The target was a bacterial RNase H type-1 domain-containing protein, possibly one domain of a larger chain. Its site was an exposed strand edge, flanked by loops and helices.

Target sequence: MKSKGNVKKVSKPNFWGEREDKVPLDLKEMVYDQYYSRNTLYVYCDSSCSKVSREMAVACTYLRNGLIIVKNQLVYSPKDVIGKNIFGELKAVIFGLTHFNKYLEIFHDSVTIYSDVNDIERLLSNEFSFKKTHSLRKLHSELITLYDRKKRENPKISLEIKYLPIHYKKHNPFMKSAHNASKELLRRS

Starting minibinder, 66 residues: MKSDSEKAELLERIKKLLKEKGMKLRSINGGNVFVIIEQSNDDDDDDDDSDTLEEVRYLLKKIFQQ

Predicted structure:
């Protein structure tokens, strides 16, 4: 029997509502670990692009010790990448790298940026390159330069960019928040 | 548990603080989760929002305390 007047810790947010029983346990544990993390800033990146115009939007979800902050921006793509999702996805990682310092706290000793680009780690190690599309080659170079600079500028921070496996993407409220924020800026007409 | 009136007062304080910084508060799953939305503009990294975000975090924690 519960004693009257004692309050159980039931303040943990329910990210999934009635769908909670469909969410794998390992994903739920990851979500709460990241939401409550005091020492790691977690960042989720996504983009949305028009099929017919140069309009693109990027968004990042930042998890800052019990805060969920979503930042978004309209961007335009060069003509040679219209409709190419990979350009927007890399722009979103650059956006995350550009702005994460704003959300760092004294307790943070690490930053993890998640991307759904399968080859993101190979791109960052320069083991993969774009051959045909000039704007993708330029953006790839910009990403590497920015990543190296951010590591040098933040020597006390373990900064990494990782691929987010597909089974961690589905039902992920932080990825969904980034997705929705990027779509909100992008007009559908 | 806080009453609905107490939660509403705390949420209005949060929304006011965020509005002063050009930010919005959005709820997910019927108010179980709150998300701060900020559209990026020129010079937005020049703004120091840390005091505001710390106060918002404090107020959000009060909403979920038992």
């Amino acid at each position: 029997m519960k004693s009257k007047g004692n309050v159980k810790k039931v303040s943990k947010p329910n990210f999934w509502g009635e769908r909670e029983d469909k969410v794998p346990l390992d994903l739920k544990e990851m979500v709460y670990d990241q939401y409550y993390s005091r020492n790691t800033l977690y960042v989720y990146c996504d983009s949305s692009c028009s099929k017919v115009s140069r309009e693109m939007a990027v968004a990042c979800t930042y998890l800052r010790n019990g805060l969920i902050i979503v930042k978004n921006q309209l961007v335009y793509s060069p003509k040679d990448v219209i409709g190419k999702n990979i350009f927007g996805e890399l722009k979103a990682v650059i956006f995350g790298l550009t702005h994460f310092n704003k959300y760092l706290e004294i307790f943070h000793d690490s930053v993890t940026i998640y991307s759904d680009v399968n080859d993101i780690e190979r791109l960052l190690s320069n083991e993969f390159s774009f051959k045909k599309t000039h704007s993708l080659r330029k953006l790839h170079s910009e990403l590497i330069t920015l990543y190296d600079r951010k590591k040098r500028e933040n020597p006390k921070i373990s900064l990494e960019i990782k691929y987010l496996p597909i089974h961690y993407k589905k039902h992920n409220p932080f990825m969904k928040s980034a997705h929705n924020a990027s779509k909100e800026l992008l007009r559908r007409s | 548990m806080k009453s609905d009136s107490e939660k509403a007062e705390l949420l209005e304080r949060i929304k006011k603080l965020l509005k002063e910084k050009g930010m919005k508060l959005r709820s997910i799953n019927g108010g179980n989760v709150f998300v701060i939305i900020e559209q990026s503009n020129d010079d937005d990294d020049d703004d120091d929002d840390s005091d505001t975000l710390e106060e918002v975090r404090y107020l959000l924690k009060k909403i979920f305390q038992q």

Every structure and binding effect described here was predicted by computation, not measured. The binder's second strand paired with the target's Ile68 to Asn72, and its second helix lay near target Leu67 and Lys102. Each trial edited the parent sequence, the best binder so far, which initially was the starting design.

Trial 1 was Asn29Lys + Val33Ile + Phe64Leu. Asn29 had hydrogen-bonded to the target's Asn14 backbone, Val33 had rested on target Phe15, and Phe64's backbone had bonded to target Ser11. Predicted binding was much weaker. Leu64 reached target Pro13, but Lys29 found no partner, Ile33 left target Phe15, and the binder shifted. Losing these loop contacts may have unsettled the strand pairing.

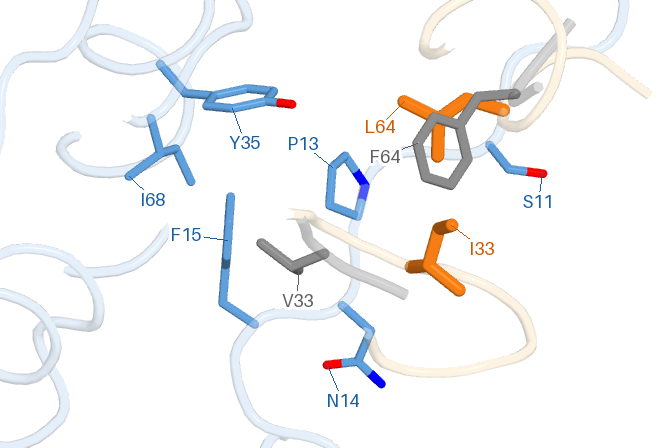
Phe64Leu and Val33Ile near target Ser11, Pro13 and Phe15, with old side chains gray, new ones orange and target residues blue. Throughout, dashed lines are the polar contacts of just the one model drawn; the text follows the consensus of the predictions, so the two can differ.

Trial 2 tested Arg26Glu + Phe34Tyr + Ile37Pro + Ser50Ala. Arg26 had formed a salt bridge with target Glu184 and Ile37 had packed against target Val70, while Phe34 and Ser50 only grazed the target. The set was predicted to be severely damaging. The bridge vanished, as did Glu38's backbone bond to target Asn72. Proline suits strands poorly, and Glu26 may have been repelled by the target's glutamate.

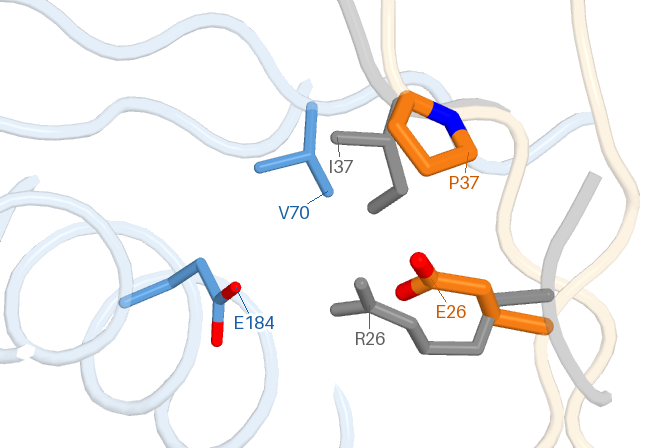
Ile37Pro and Arg26Glu with target Val70 and Glu184.

Trial 3 combined Val33Ile + Val35Met + Ile36Val + Arg57Lys. The first three positions had touched target Phe15 and Ile68 to Val70; Arg57 had engaged target Asn65, Leu67 and Glu105. The combination was computed to be unfavorable. Val36 preserved the strand pairing and Lys57 the salt bridge, but Met35 left target Val70 and Lys57 left target Asn65. Poorer packing was a possible cause.

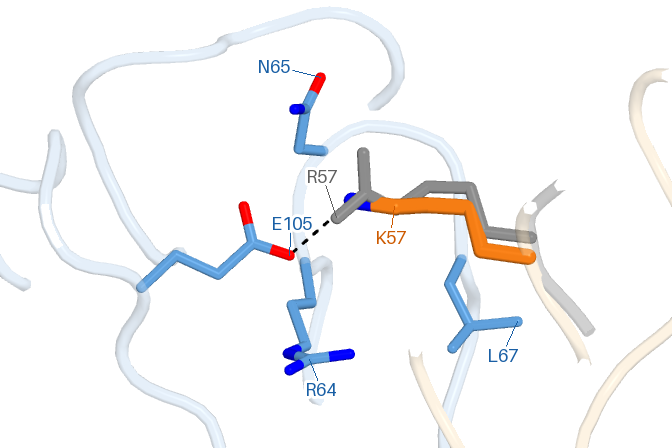
Arg57Lys beside target Arg64, Asn65, Leu67 and Glu105.

In trial 4, Arg26Lys + Gln39Glu + Gln66Asn altered the bridge to target Glu184, a contact with target Leu185 and the loosely held tail. Predicted binding was essentially unchanged, and the parent sequence stayed. Lys26 lost its bridge while Glu39 formed one with target Arg188, so the effects may have cancelled.

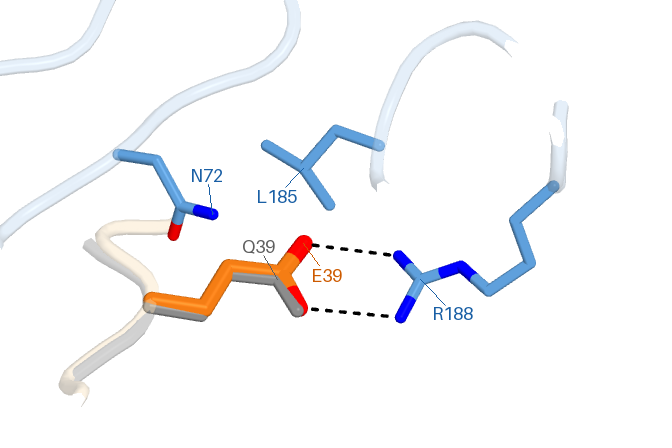
Gln39Glu among target Asn72, Leu185 and Arg188.

Trial 5 introduced Val35Ile + Glu54Phe + Leu60Ala. Val35 had sat on target Ile68 and Val70, Glu54 had been near the like-charged target Glu105, and Leu60 had brushed target Leu67. The edits were predicted to destabilize the complex. Ile35 kept both partners, but neighboring Ile37 lost target Val70, and Phe54 found little to cover. Ala60 may also have weakened the binder's own core.

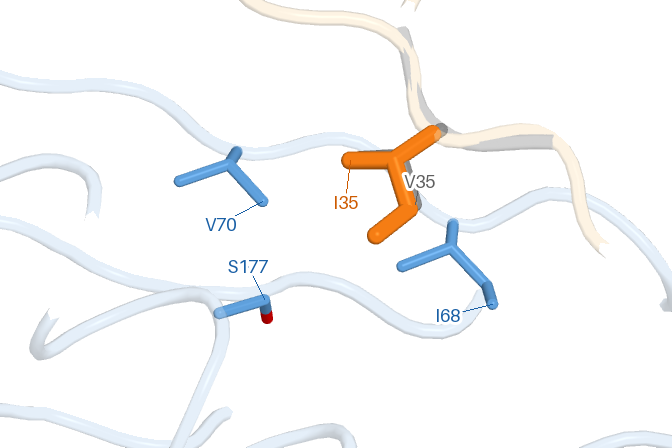
Val35Ile with target Ile68, Val70 and Ser177.

Trial 6 was Ile36Trp + Gln39Ile + Gln66Glu. Ile36 had paired with the target backbone at Ile68 and Val70 and packed against its Ile69; Gln39 had touched target Leu185, and Gln66 very little. The result was computed to be strongly unfavorable. Glu66 bridged to target Lys9, but the binder moved and position 36 lost its backbone bonds. Tryptophan was perhaps too bulky for the original arrangement.

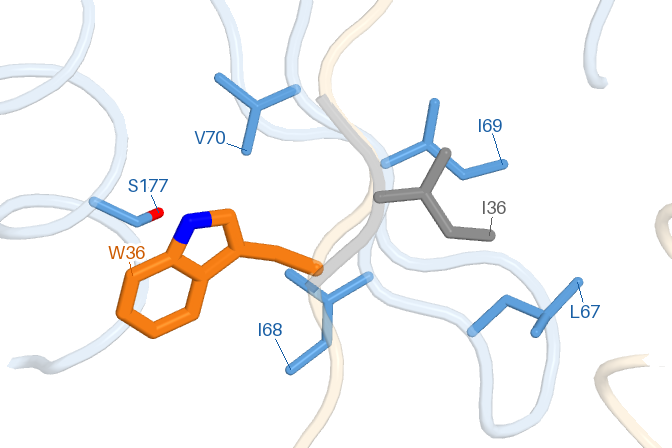
Ile36Trp against the target strand from Leu67 to Val70.

Trial 7 tried Val56Phe + Arg57Asn + Gln66Trp. Only Arg57 had made firm contacts, including its bridge to target Glu105. Predicted binding was far weaker. Phe56 settled against target Leu67, but Asn57 merely skimmed the surface, and the binder's acidic loop lost hydrogen bonds to target His99 and Lys102. The shorter side chain at 57 may have left the helix poorly supported.

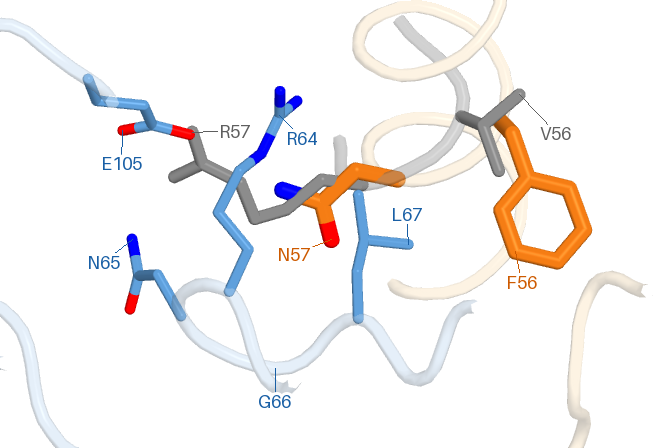
Arg57Asn and Val56Phe near target Asn65, Leu67 and Glu105.

Trial 8 made Gln39Asp + Ser40Thr + Asp49Val + Gln66Asp. Gln39 had touched target Leu185, Ser40 had nestled among target Lys71, Gln73 and Phe95, Asp49 had bridged to target Lys102, and Gln66 had been nearly free. The edits were predicted to be tolerated, without gain, and were not kept. Asp39 lost contact and Thr40 touched less, while Val49 still packed against the lysine, suggesting that this salt bridge was dispensable.

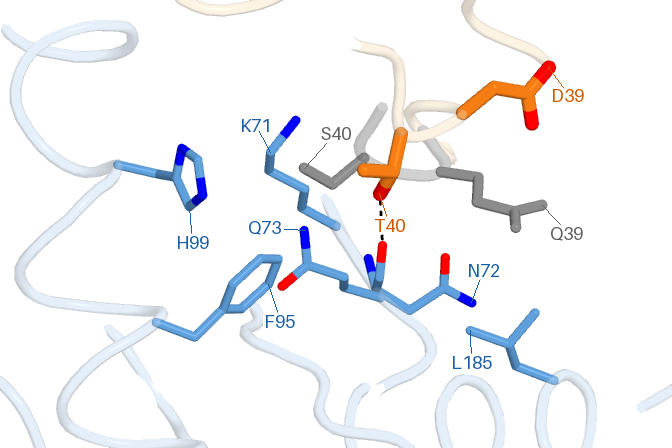
Ser40Thr and Gln39Asp near target Asn72, Gln73, Phe95 and Leu185.

Trial 9 was Lys24Arg + Asp49Val + Gln66Asn. Lys24 had lacked a steady partner, Asp49 had bridged to target Lys102, and Gln66 had grazed target Lys8 and Ser11. Predicted binding was stronger, and this design became the parent sequence. Arg24 reached target Glu184, despite the nearby positive charge of target Arg188, and Val49 leaned on the lysine. Since the other edits had appeared in neutral sets, the new bridge was a likely, though not isolated, cause.

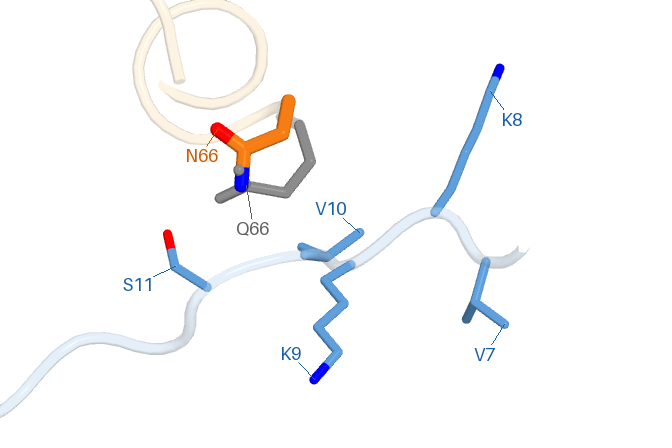
Gln66Asn beside the target stretch from Val7 to Ser11.

Trial 10 tested Gly30Gln + Val35Ala + Gln65Ala, of which only Val35 had held the target, at Ile68 and Val70. The set was computed to be about neutral and was left behind. Ala35 retained only the isoleucine contact, while Asn29 and Val33 gained packing on the target's Pro13 to Phe15 loop, perhaps compensating.

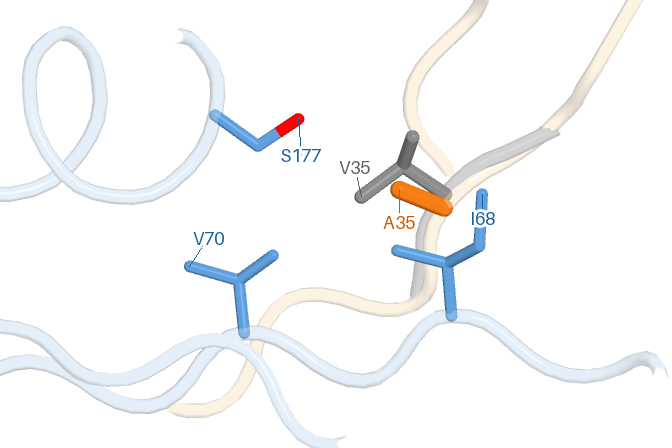
Val35Ala with target Ile68, Val70 and Ser177.

Trial 11 combined Ile36Tyr + Gln39Glu + Asp46Ser + Leu53Phe. Ile36 and Leu53 had shared target Leu67 and Ile69, Gln39 had touched target Leu185, and Asp46 had been free. The edits were predicted to destabilize the complex greatly. The strand pairing survived and Glu39 bridged to target Arg188, but Phe53 lost target Arg64 and Ile37 lost target Val70. Aromatic rings may have crowded a patch better suited to aliphatic side chains.

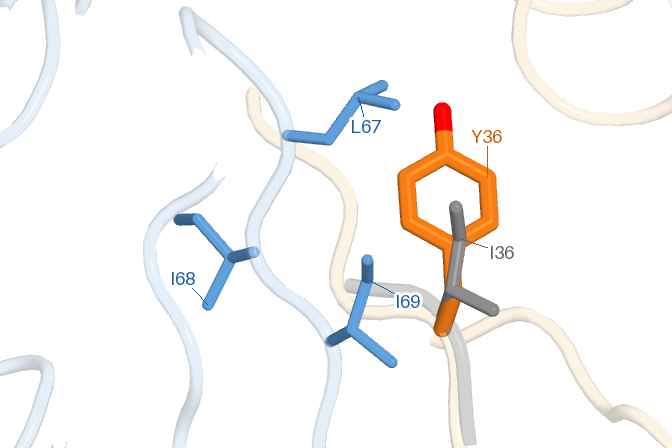
Ile36Tyr beside target Leu67, Ile68 and Ile69.

Trial 12 was Gly30Gln + Gln39Glu + Asp44Asn + Glu54Asp. Gly30 and Asp44 had lacked steady contacts in the parent sequence, Gln39 had lain on target Leu185, and Glu54 had been close to target Glu105. The set was predicted to be advantageous and became the new parent sequence. Glu39 bridged to target Arg188, Asp54 bridged to target Arg64, and Asn44's backbone bonded to target Lys102; Gln30 stayed free. Better charge pairing probably helped, although no edit was tested alone.

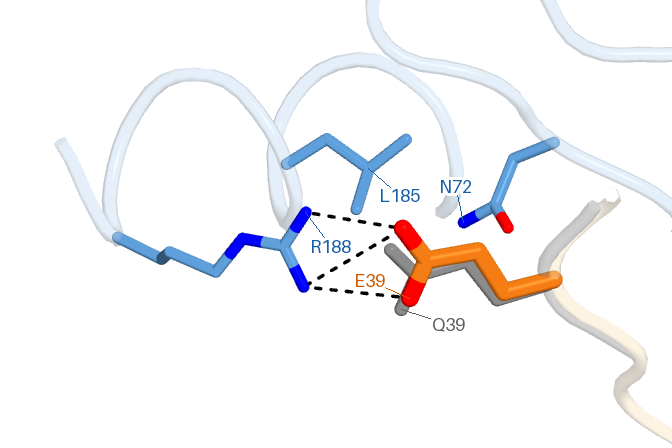
Gln39Glu with target Asn72, Leu185 and Arg188.

In trial 13, Leu25Val + Asp47Ile + Gln65Ala changed positions with no contact beyond Asp47's light touch on target Lys102. The edits were computed to be highly unfavorable. The binder shifted, losing its Arg24 bridge and its Asn29 and Val33 contacts. The edited residues' own contacts did not explain this.

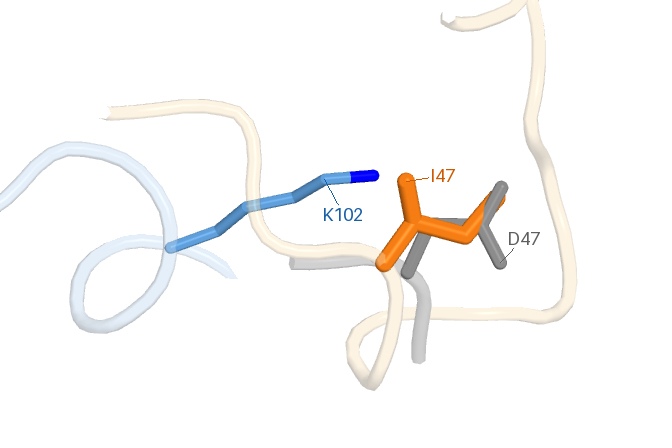
Asp47Ile near target Lys102.

Trial 14 introduced Phe34Tyr + Ile36Val + Leu53Ile. Phe34 had skimmed target Ile68, while Ile36 and Leu53 had covered target Leu67 and Ile69. Predicted binding was much weaker. Ile53 kept its partners, but the strand slipped, with Ile37 taking over contacts from position 36 and Tyr34 replacing Val33 on target Phe15. Even conservative edits could apparently change the strand's alignment.

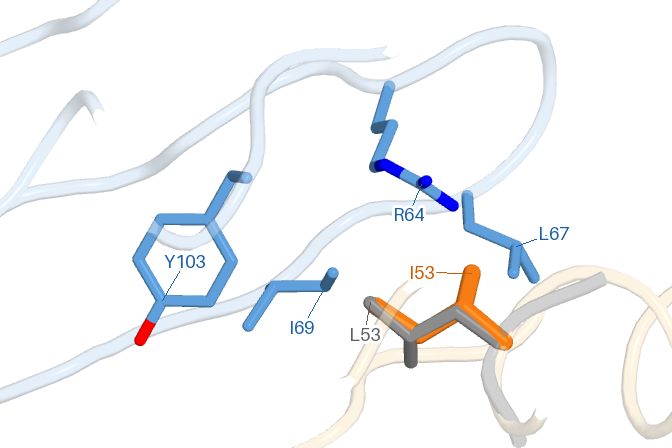
Leu53Ile among target Arg64, Leu67, Ile69 and Tyr103.

Trial 15 tried Ile28Phe + Ser40Ala + Leu53Ile + Arg57Thr. Ile28 had brushed target Ser177, Ser40 had hydrogen-bonded to target Gln73, and Leu53 and Arg57 had both pressed on target Leu67. The set was predicted to be very damaging. Phe28 found no partner, Ala40 lost the side-chain bond, and both helix positions left target Leu67, though Thr57 bonded to target Arg64. Isoleucine and threonine branch close to the backbone, which may have suited the helix poorly.

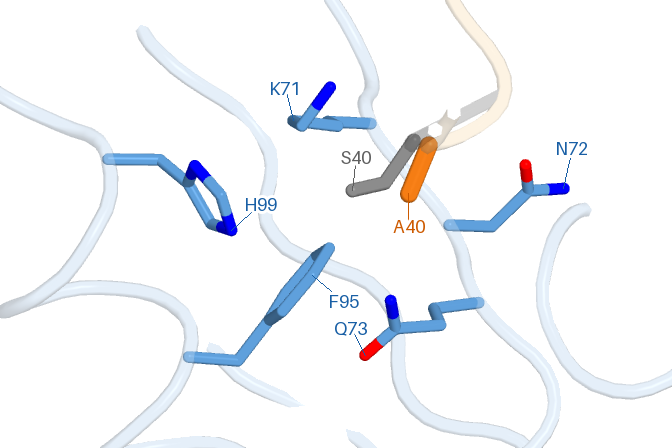
Ser40Ala near target Lys71, Asn72, Gln73 and Phe95.

Trial 16 was Arg26Lys + Val33Leu + Arg57Leu. The arginines had bridged to target Glu184 and Glu105, respectively, and Val33 had touched target Phe15. Predicted binding hardly changed, so the parent sequence remained. Both bridges disappeared, but Leu33 spread across target Pro13, Phe15 and Ile68, and Leu57 held target Leu67. Hydrophobic packing seemed able to offset the lost charge pairs.

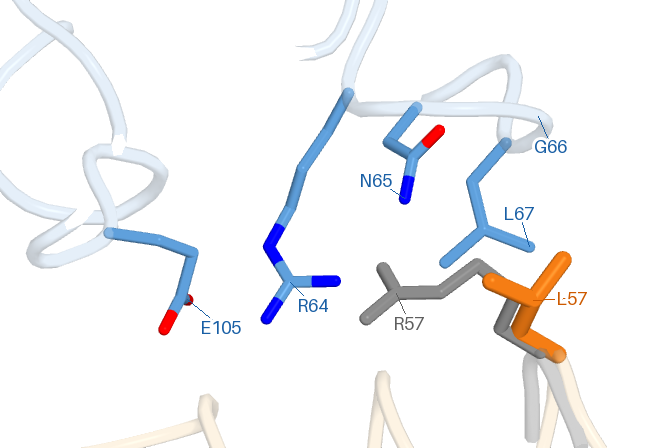
Arg57Leu beside target Gly66, Leu67 and Glu105.

Trial 17 made Asn29Asp + Phe34Ser + Glu38Arg + Arg57Lys. Asn29 had bonded to target Asn14, Phe34 had grazed target Ile68, Glu38 had engaged target Lys71, Lys102 and Tyr103, and Arg57 had bridged to target Glu105. The edits were predicted to destabilize the complex severely. Those polar contacts were lost as the strand realigned and Arg38 turned to target Glu184. Repulsion from the target lysines was a plausible contributor.

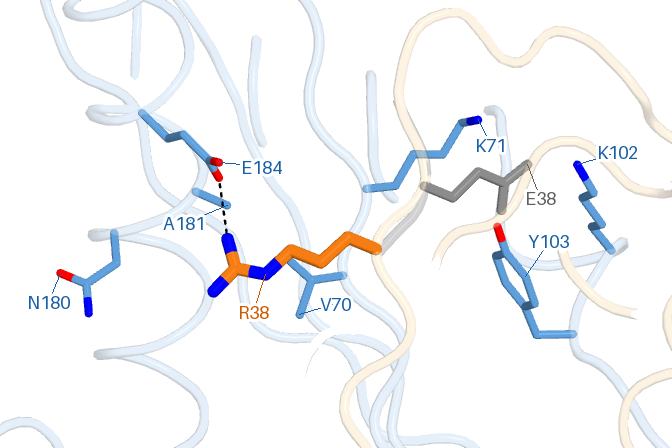
Glu38Arg with target Lys71, Lys102, Tyr103 and Glu184.

Trial 18 tested Arg26Asn + Asn29Ala + Ile36Tyr, at positions that had held target Glu184, Asn14 and the strand edge, respectively. Predicted binding was far weaker. Asn26 and Ala29 had no partners, and Tyr36 lost the backbone pairing as the binder shifted. Removing polar contacts while enlarging position 36 probably destabilized the original placement.

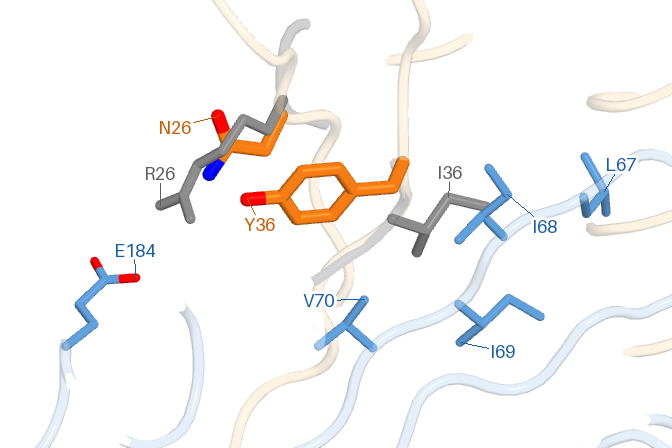
Ile36Tyr and Arg26Asn with target Leu67 to Val70 and Glu184.

The best design came from trial 12 and carried Lys24Arg + Gly30Gln + Gln39Glu + Asp44Asn + Asp49Val + Glu54Asp + Gln66Asn. Its interface was modelled with confidence, and its predicted binding was stronger than that of the starting design.

Final sequence: MKSDSEKAELLERIKKLLKEKGMRLRSINQGNVFVIIEESNDDNDDDDVSDTLDEVRYLLKKIFQN

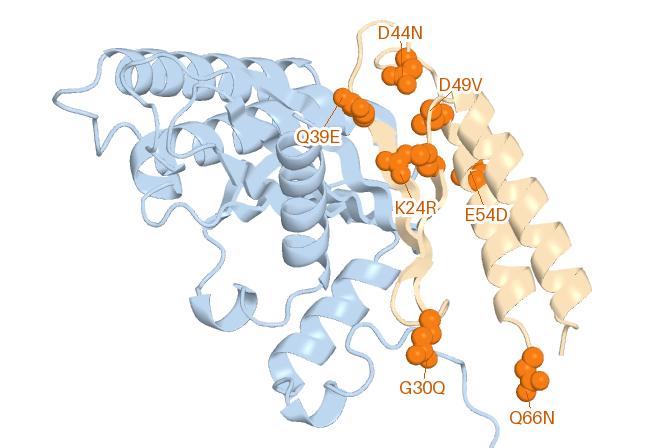
The final complex, with the target pale blue, the binder pale orange and side chains that differ from the start as orange spheres.

The predictions favored a binder strand paired with target Ile68 to Asn72, with Ile36 and helix residue Leu53 covering target Leu67 and Ile69, Ile37 on target Val70, and Glu38 facing target Lys71 and Lys102. They also favored keeping the binder's Asn29 against the target's Asn14 backbone, a hydrophobic residue at 33 on target Phe15, and arginine, or possibly leucine, at 57. Around this core, the preferred designs matched charges, with Arg24 toward target Glu184, Glu39 toward target Arg188 and Asp54 toward target Arg64.

Every set that altered binder position 29, 34, 36 or 53 was computed to be unfavorable, as were those containing proline at 37 or a charge reversal at 26 or 38. Edits always came in groups, so these are cautions rather than individual verdicts. Above all, the predictions favored avoiding changes that shifted the binder along the target's strand, even when they created new contacts.